User: The target is a surface layer protein A domain-containing protein from Companilactobacillus.
Target sequence: MKNKTIITMIIAFLVMSFSSLQYNTVQAESVTGAGYLAEVSSNPGKLYNSSDEYIGKTLPYGSKWKVGKVLDVNGIQLFRVGYDEYLSSKDSYRYQLRPEVIEVEDPSGEVDVYNHNFVESTSLALKSDTYWYSDTVIYTSSGMPFVRVATGEYVPMYEVISQSFTESF
Starting minibinder: DEIIRAFTEIVENDPELGEILKEQLQQLFQQLGEQGPLTESERSKKKIYKLAEELWQIYEELAQ

Co-folded model of the target and the binder:
Amino acid sequence: MKNKTIITMIIAFLVMSFSSLQYNTVQAESVTGAGYLAEVSSNPGKLYNSSDEYIGKTLPYGSKWKVGKVLDVNGIQLFRVGYDEYLSSKDSYRYQLRPEVIEVEDPSGEVDVYNHNFVESTSLALKSDTYWYSDTVIYTSSGMPFVRVATGEYVPMYEVISQSFTESF
Amino acid sequence: DEIIRAFTEIVENDPELGEILKEQLQQLFQQLGEQGPLTESERSKKKIYKLAEELWQIYEELAQ
């Protein structure tokens, strides 16, 4: 059975493919949350302290909170929304307001659509090479970004082609 | 397919390496979110992100 050689090649290939886009900011990114919001996606969302201990308080489903600091505890993110009060990425998702016109594109001709809990629609897909106004990006617990195309409708960011205007100054 | 099989084997049998791979997947997603949507010249990178998402879903299933 082959071991680490094939696997090392897979990891190196993925990392090298993306590091050429810009420099890596791994350590710094795990401790900052400025400019993001969190929405409670469980009913209710539990609050934790910085040691990942439940503090006996909850926030309502659908409530939206500014994120101050982000902690990474064993692969789970904690979003600080008050003094020593954190929402868990198990009960919430972080998001960013990002108004832009986008194009959705997939070689199959259709782009899959997801809801705010990241569940794929079985009845709705977008036609490839169509343009949408988006105002929001939401993030899974793993950090995968999804771009909003309509109320309750999201597509993975890798299905979205940027316009030349996203880099305007 | 071979990449998916190899990844599954690692996650099941080598928890230290599986954790490293998980962290690399999270970094890839974070970089995408910071950079924003792909440019037209970056269309070929879509396949890499699709694969990374599939690997992440496998990791989540095995961690259950």
All structures and binding outcomes here are computed, not measured.

Would swapping the binder's alanine 6 to threonine, isoleucine 10 to leucine, glutamine 24 to glycine and phenylalanine 29 to glutamate raise or lower binding?

Expert: Lower it sharply, the predictions say. Binder Ile10 originally rests against target Ile7, and Phe29 covers target Ser142, Gly143 and Met144. The mutant has no reliable placement. A charge on that patch or a helix-loosening glycine could be responsible.

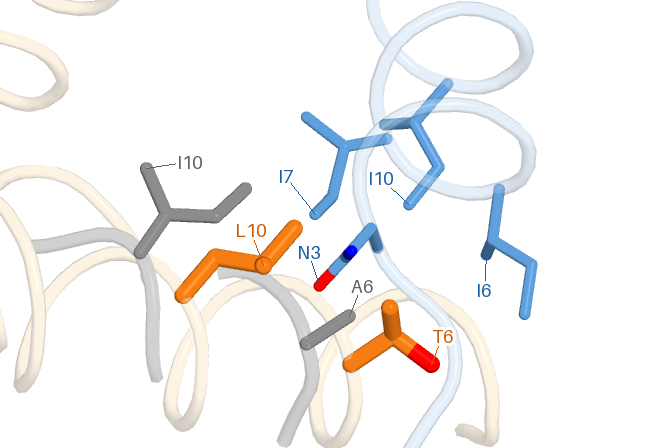
Isoleucine 10 to leucine and alanine 6 to threonine on the earlier pose near target Ile7 and Ile10, with old side chains gray, new ones orange and target residues blue. Each close-up shows one of several predicted models, with close polar atoms joined by dashes; some don't hold up in repeat predictions, and the text doesn't count them.

User: Which direction does binding move with glutamate 9 to alanine and glutamate 42 to glutamine?

Expert: Nowhere; predicted binding stays about flat. Binder Glu9 only grazes target Lys2, and neither new residue makes a lasting contact, so little seems at stake. The starting design stays.

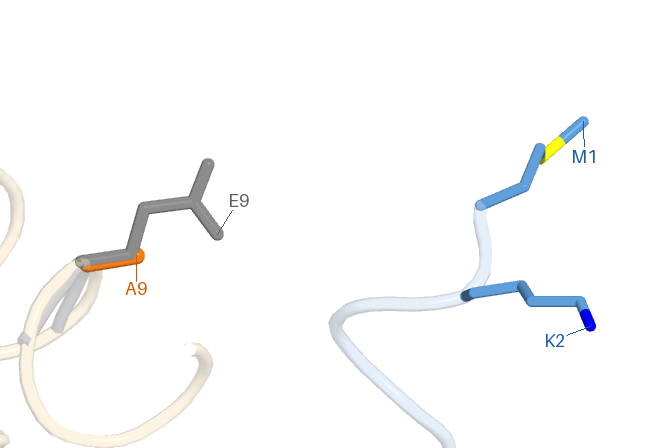
Glutamate 9 to alanine beside target Met1 and Lys2.

User: Is binding better after aspartate 14 to glutamate, glutamine 35 to serine, proline 37 to valine and glutamate 40 to leucine?

Expert: No, it is predicted to be far worse, with no dependable pose. Binder Pro37 normally nestles against target Met157, Val160 and Ser162. Its rigid ring may shape the binder's loop, though any of these swaps could contribute.

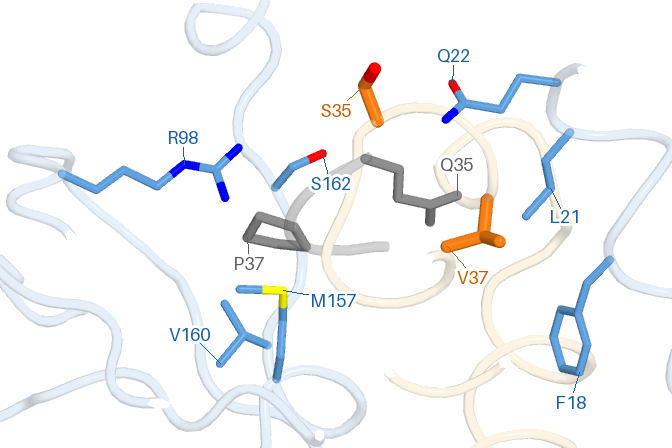
Proline 37 to valine and glutamine 35 to serine on the earlier pose, near target Arg98, Met157 and Val160.

User: Would a mutant with leucine 38 to isoleucine and lysine 46 to glutamate bind weaker or stronger?

Expert: Much weaker, by prediction, and its placement is uncertain. Binder Lys46 forms salt bridges with target Glu105 and Glu159, which would probably repel a glutamate. Isoleucine's branching may also disturb binder Leu38's backbone pairing with target Val160 and Ser162.

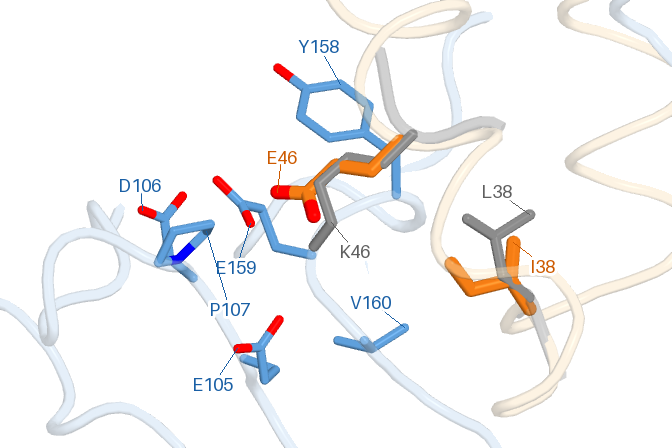
Lysine 46 to glutamate and leucine 38 to isoleucine, with target Glu105, Glu159 and Val160.

User: What's the verdict on lysine 50 to arginine and glutamate 53 to isoleucine?

Expert: Unfavorable: weaker predicted binding. Binder Arg50 keeps the lysine's salt bridges to target Asp106 and Glu159. Binder Ile53 still touches target Met144 and Tyr158 but cannot hydrogen-bond to the tyrosine as glutamate does, which may explain the drop.

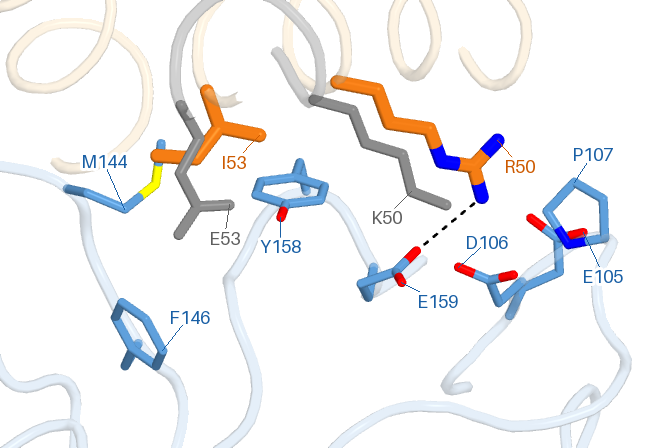
Lysine 50 to arginine and glutamate 53 to isoleucine, with target Asp106, Met144, Tyr158 and Glu159.

User: With glycine 36 to tryptophan and glutamate 42 to tyrosine, would binding suffer?

Expert: Yes, badly, in the predictions; no convincing complex emerges. Binder Gly36 lies near target Arg98 and Met157, while Glu42 has no stable partner. Tryptophan may be too bulky there, or unable to bend the loop as glycine does.

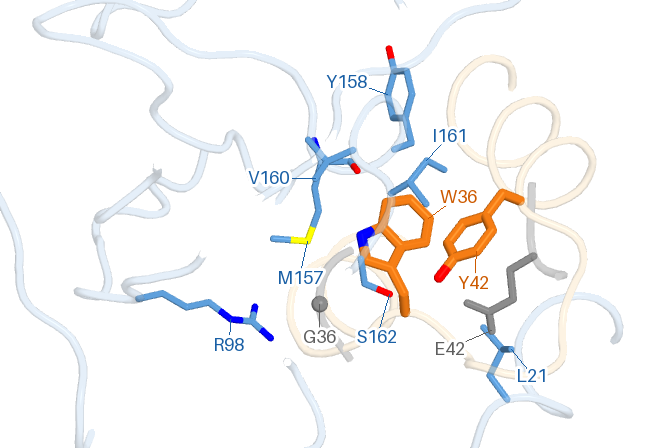
Glycine 36 to tryptophan and glutamate 42 to tyrosine on the earlier pose, near target Leu21, Arg98 and Met157.

User: Would lysine 46 to arginine and glutamate 53 to aspartate raise or lower binding?

Expert: Raise it, the models suggest, making this the best design so far. Binder Arg46 bridges to target Asp106 and Glu159, where lysine reaches Glu105 and Glu159, and lies against target Tyr158. The shorter binder Asp53 keeps the hydrogen bond to Tyr158. Arginine's broad charged tip may suit this acidic patch, but either swap could be helping.

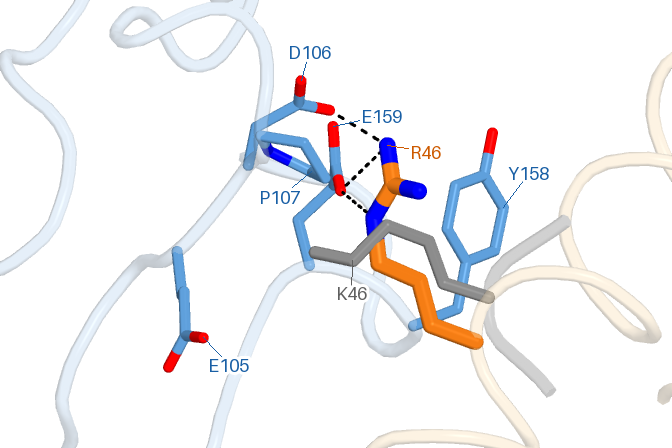
Lysine 46 to arginine among target Glu105, Asp106, Tyr158 and Glu159.

User: Where does binding go with arginine 46 to asparagine and aspartate 53 to proline?

Expert: Steeply downward in the predictions, and the pose shifts. Binder Asn46 has no salt bridges and meets target Leu21 instead. Binder Pro53 loses the hydrogen bond to target Tyr158 and probably strains its own helix.

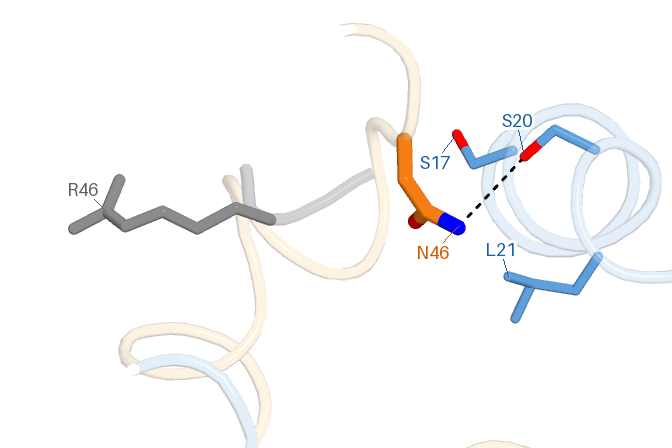
Arginine 46 to asparagine near target Ser20 and Leu21, with the old binder laid onto the new pose.

User: Is binding better after threonine 8 to isoleucine, leucine 32 to tyrosine, threonine 39 to serine and tryptophan 56 to tyrosine?

Expert: Better, yes, as modelled, and this becomes the best design so far. Binder Tyr32 keeps leucine's contacts with target Met144, Pro145 and Met157, and adds hydrogen bonds to the backbone of Met157 and Tyr158. Binder Tyr56 meets target Ser142 as tryptophan does, while Ile8 and Ser39 make little or no contact. Tyr32 is the likeliest contributor, though it is not tested alone.

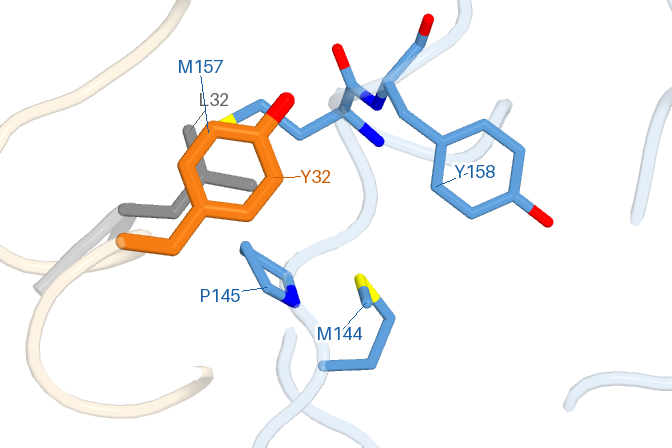
Leucine 32 to tyrosine against target Met144, Pro145, Met157 and Tyr158.

User: Would leucine 17 to alanine with glutamate 34 to aspartate bind weaker or stronger?

Expert: Probably neither; the predictions are roughly equal. Binder Ala17 gives up leucine's contact with target Ile7, while binder Asp34 gains a hydrogen bond to target Tyr36. These may cancel, or both be minor. Neither swap is kept.

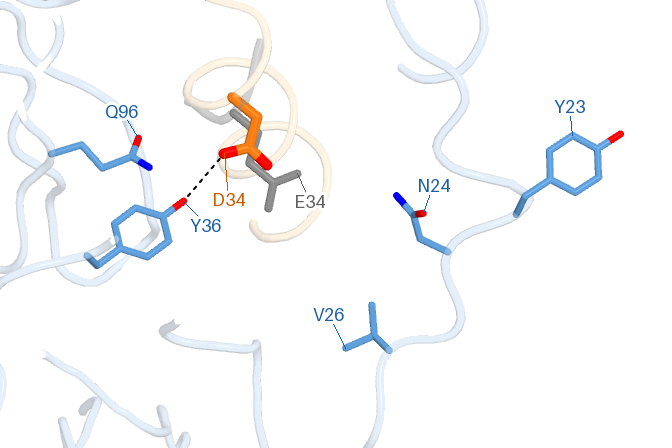
Glutamate 34 to aspartate near target Tyr36 and Gln96.

User: What's the verdict on glycine 33 to valine and aspartate 53 to alanine?

Expert: Very unfavorable: much weaker predicted binding. Binder Val33 presses against target Tyr139 and Pro145, which glycine only brushes, and may crowd them despite a backbone hydrogen bond to target Arg98. Binder Ala53 loses touch with target Tyr158, hydrogen bond included, another plausible cause.

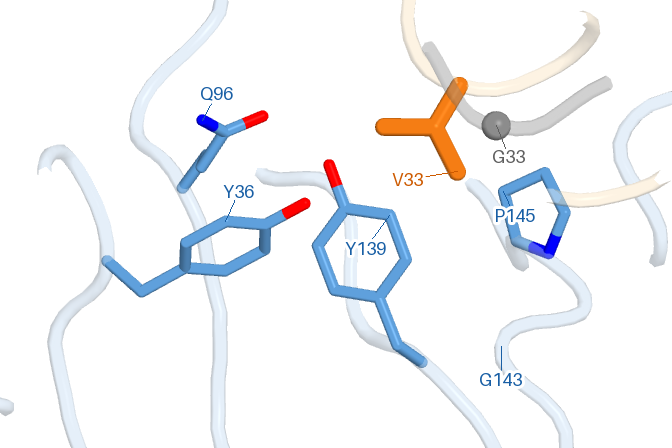
Glycine 33 to valine near target Tyr139 and Pro145.

User: Would binding suffer with leucine 38 to aspartate, glutamate 40 to methionine, lysine 45 to asparagine and arginine 46 to tyrosine?

Expert: Yes, severely, according to predictions that cannot settle on a pose. In the best design so far, binder Arg46 forms a salt bridge with target Glu105, Lys45 hydrogen-bonds to target Ser20, and Leu38 pairs with target Ser162. Removing positive charge and adding an aspartate probably suits this acidic region poorly.

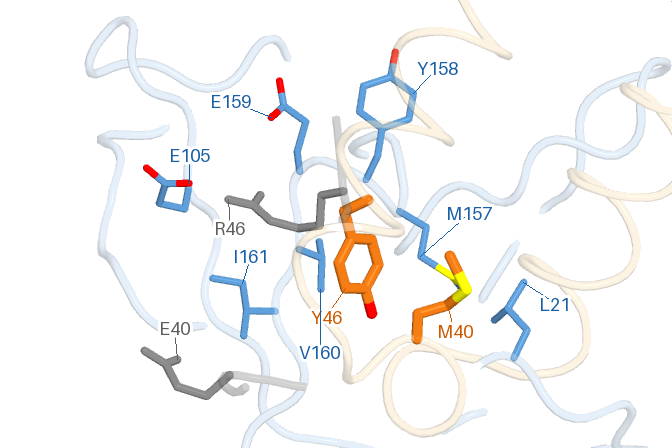
Arginine 46 to tyrosine and glutamate 40 to methionine on the earlier pose, near target Glu105, Tyr158 and Ile161.

User: Would isoleucine 3 to arginine and glutamate 42 to glutamine raise or lower binding?

Expert: Raise it, by prediction, giving a new best design so far. Binder Ile3 only skims target Ile10, whereas Arg3 lies along both Ile10 and Phe13, presumably thanks to its length. Binder Gln42 just grazes target Gln22 and also appears in an earlier neutral mutant, which points to Arg3 without proving it.

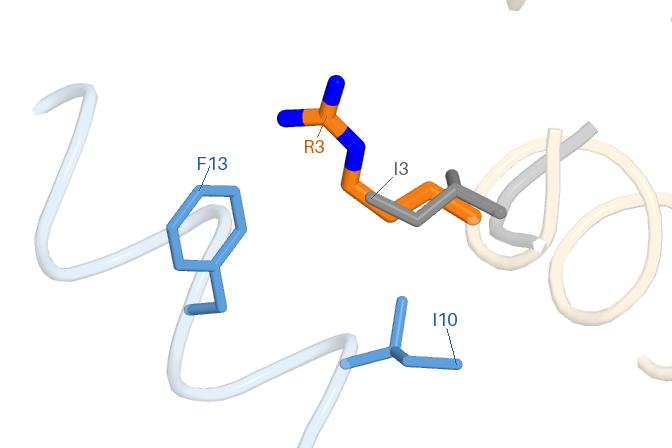
Isoleucine 3 to arginine beside target Ile10 and Phe13.

User: Which way does binding move with glutamate 23 to lysine and glutamine 24 to alanine?

Expert: Predicted binding stays about level. Binder position 23 has no lasting partner with either charge. Binder Ala24 picks up a contact with target Phe18, apparently too minor to matter. Neither swap carries forward.

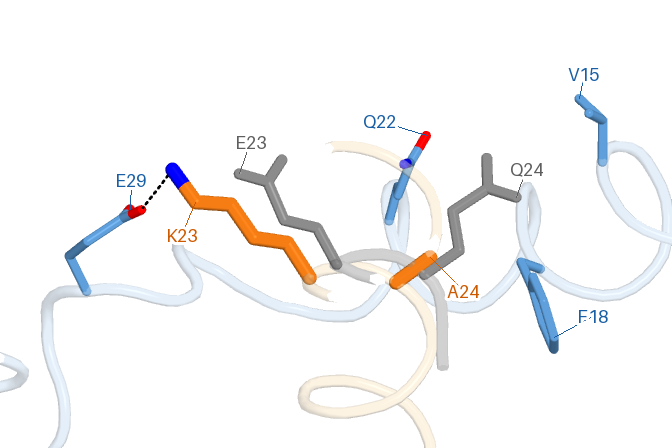
Glutamine 24 to alanine and glutamate 23 to lysine, near target Phe18 and Glu29.

User: Is binding better after proline 37 to tyrosine and leucine 38 to isoleucine?

Expert: No, it is expected to be far worse. Binder Tyr37 keeps proline's neighbors, reaches target Ile102 and Val147, and hydrogen-bonds to target Glu100. Yet binder Ile38 loses the backbone pairing with target Ser162. Loop shape may matter more here than extra contact.

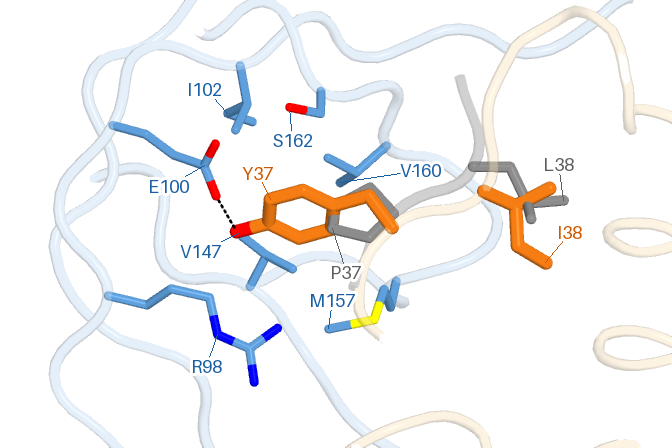
Proline 37 to tyrosine and leucine 38 to isoleucine, with target Glu100, Ile102, Val160 and Ser162.

User: Would glutamine 27 to lysine with isoleucine 48 to leucine bind weaker or stronger?

Expert: About equally, in the models. Binder position 27 hardly reaches the target either way, and Leu48 sits more loosely against target Ser17 than isoleucine does. Both look peripheral, and the best design so far stands.

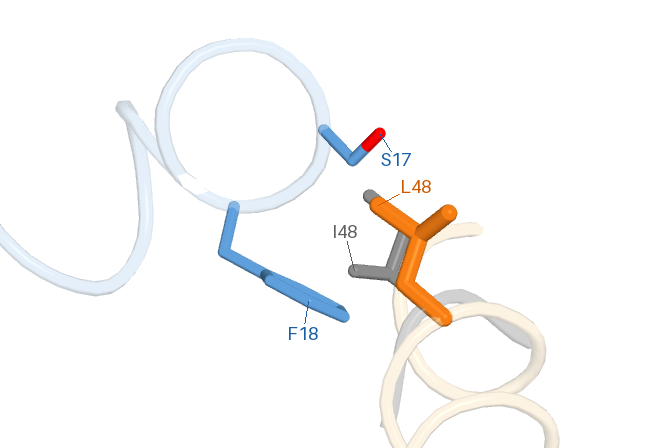
Isoleucine 48 to leucine beside target Ser17 and Phe18.

User: What's the verdict on phenylalanine 29 to glutamine and arginine 43 to histidine?

Expert: Strongly unfavorable, with much weaker predicted binding and no trustworthy pose. The swaps remove binder Phe29's ring from target Ser142, Gly143 and Met144, and shorten binder Arg43, which leans on target Ile161. Both mutants with a polar residue at 29 fare badly, suggesting the ring matters, though each carries other swaps.

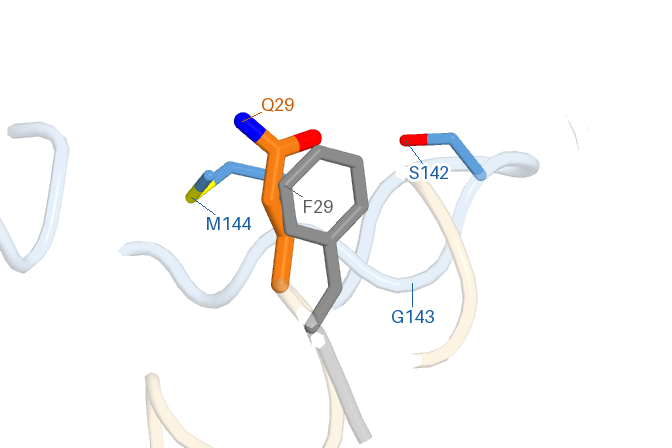
Phenylalanine 29 to glutamine on the earlier pose, with target Ser142, Gly143 and Met144.

User: Which design is best overall, and what does this target want?

Expert: The best is the mutant that adds Arg3 and Gln42 to the retained Ile8, Tyr32, Ser39, Arg46, Asp53 and Tyr56. It is predicted to bind far better than the start, with a confidently modelled interface.
Final sequence: DERIRAFIEIVENDPELGEILKEQLQQLFQQYGEQGPLSESQRSKRKIYKLADELYQIYEELAQ

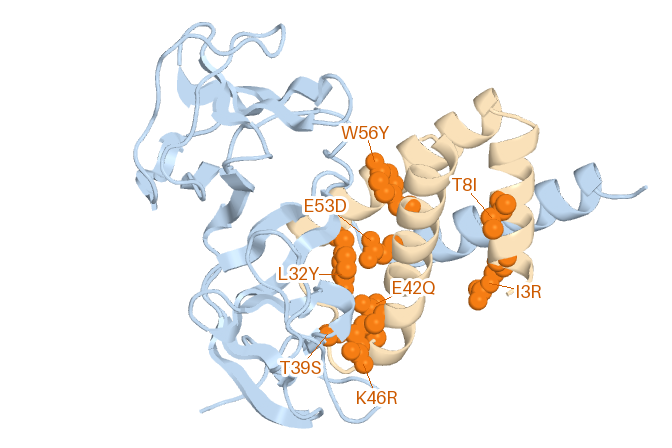
The whole final complex, with the target pale blue, the binder pale orange and side chains that differ from the start as orange spheres.

Because the swaps come in groups, each position's role is inferred. The predictions favor aromatic binder residues around target Met144: phenylalanine at 29, and tyrosine at 32, which also hydrogen-bonds to the target backbone. They favor a positive residue at binder 46, such as arginine, facing target Glu105, and a hydrogen-bonding one at 53, such as aspartate, for target Tyr158. A long side chain at binder 3 may help by reaching target Ile10 and Phe13.

They also favor keeping binder Gly33, Gly36, Pro37 and Leu38, which bring the backbone alongside the target and pair it with target Ser162. Avoid bulk at those glycines, reshaping that loop, polar residues at 29, and losing either the charge at 46 or the hydrogen bond at 53.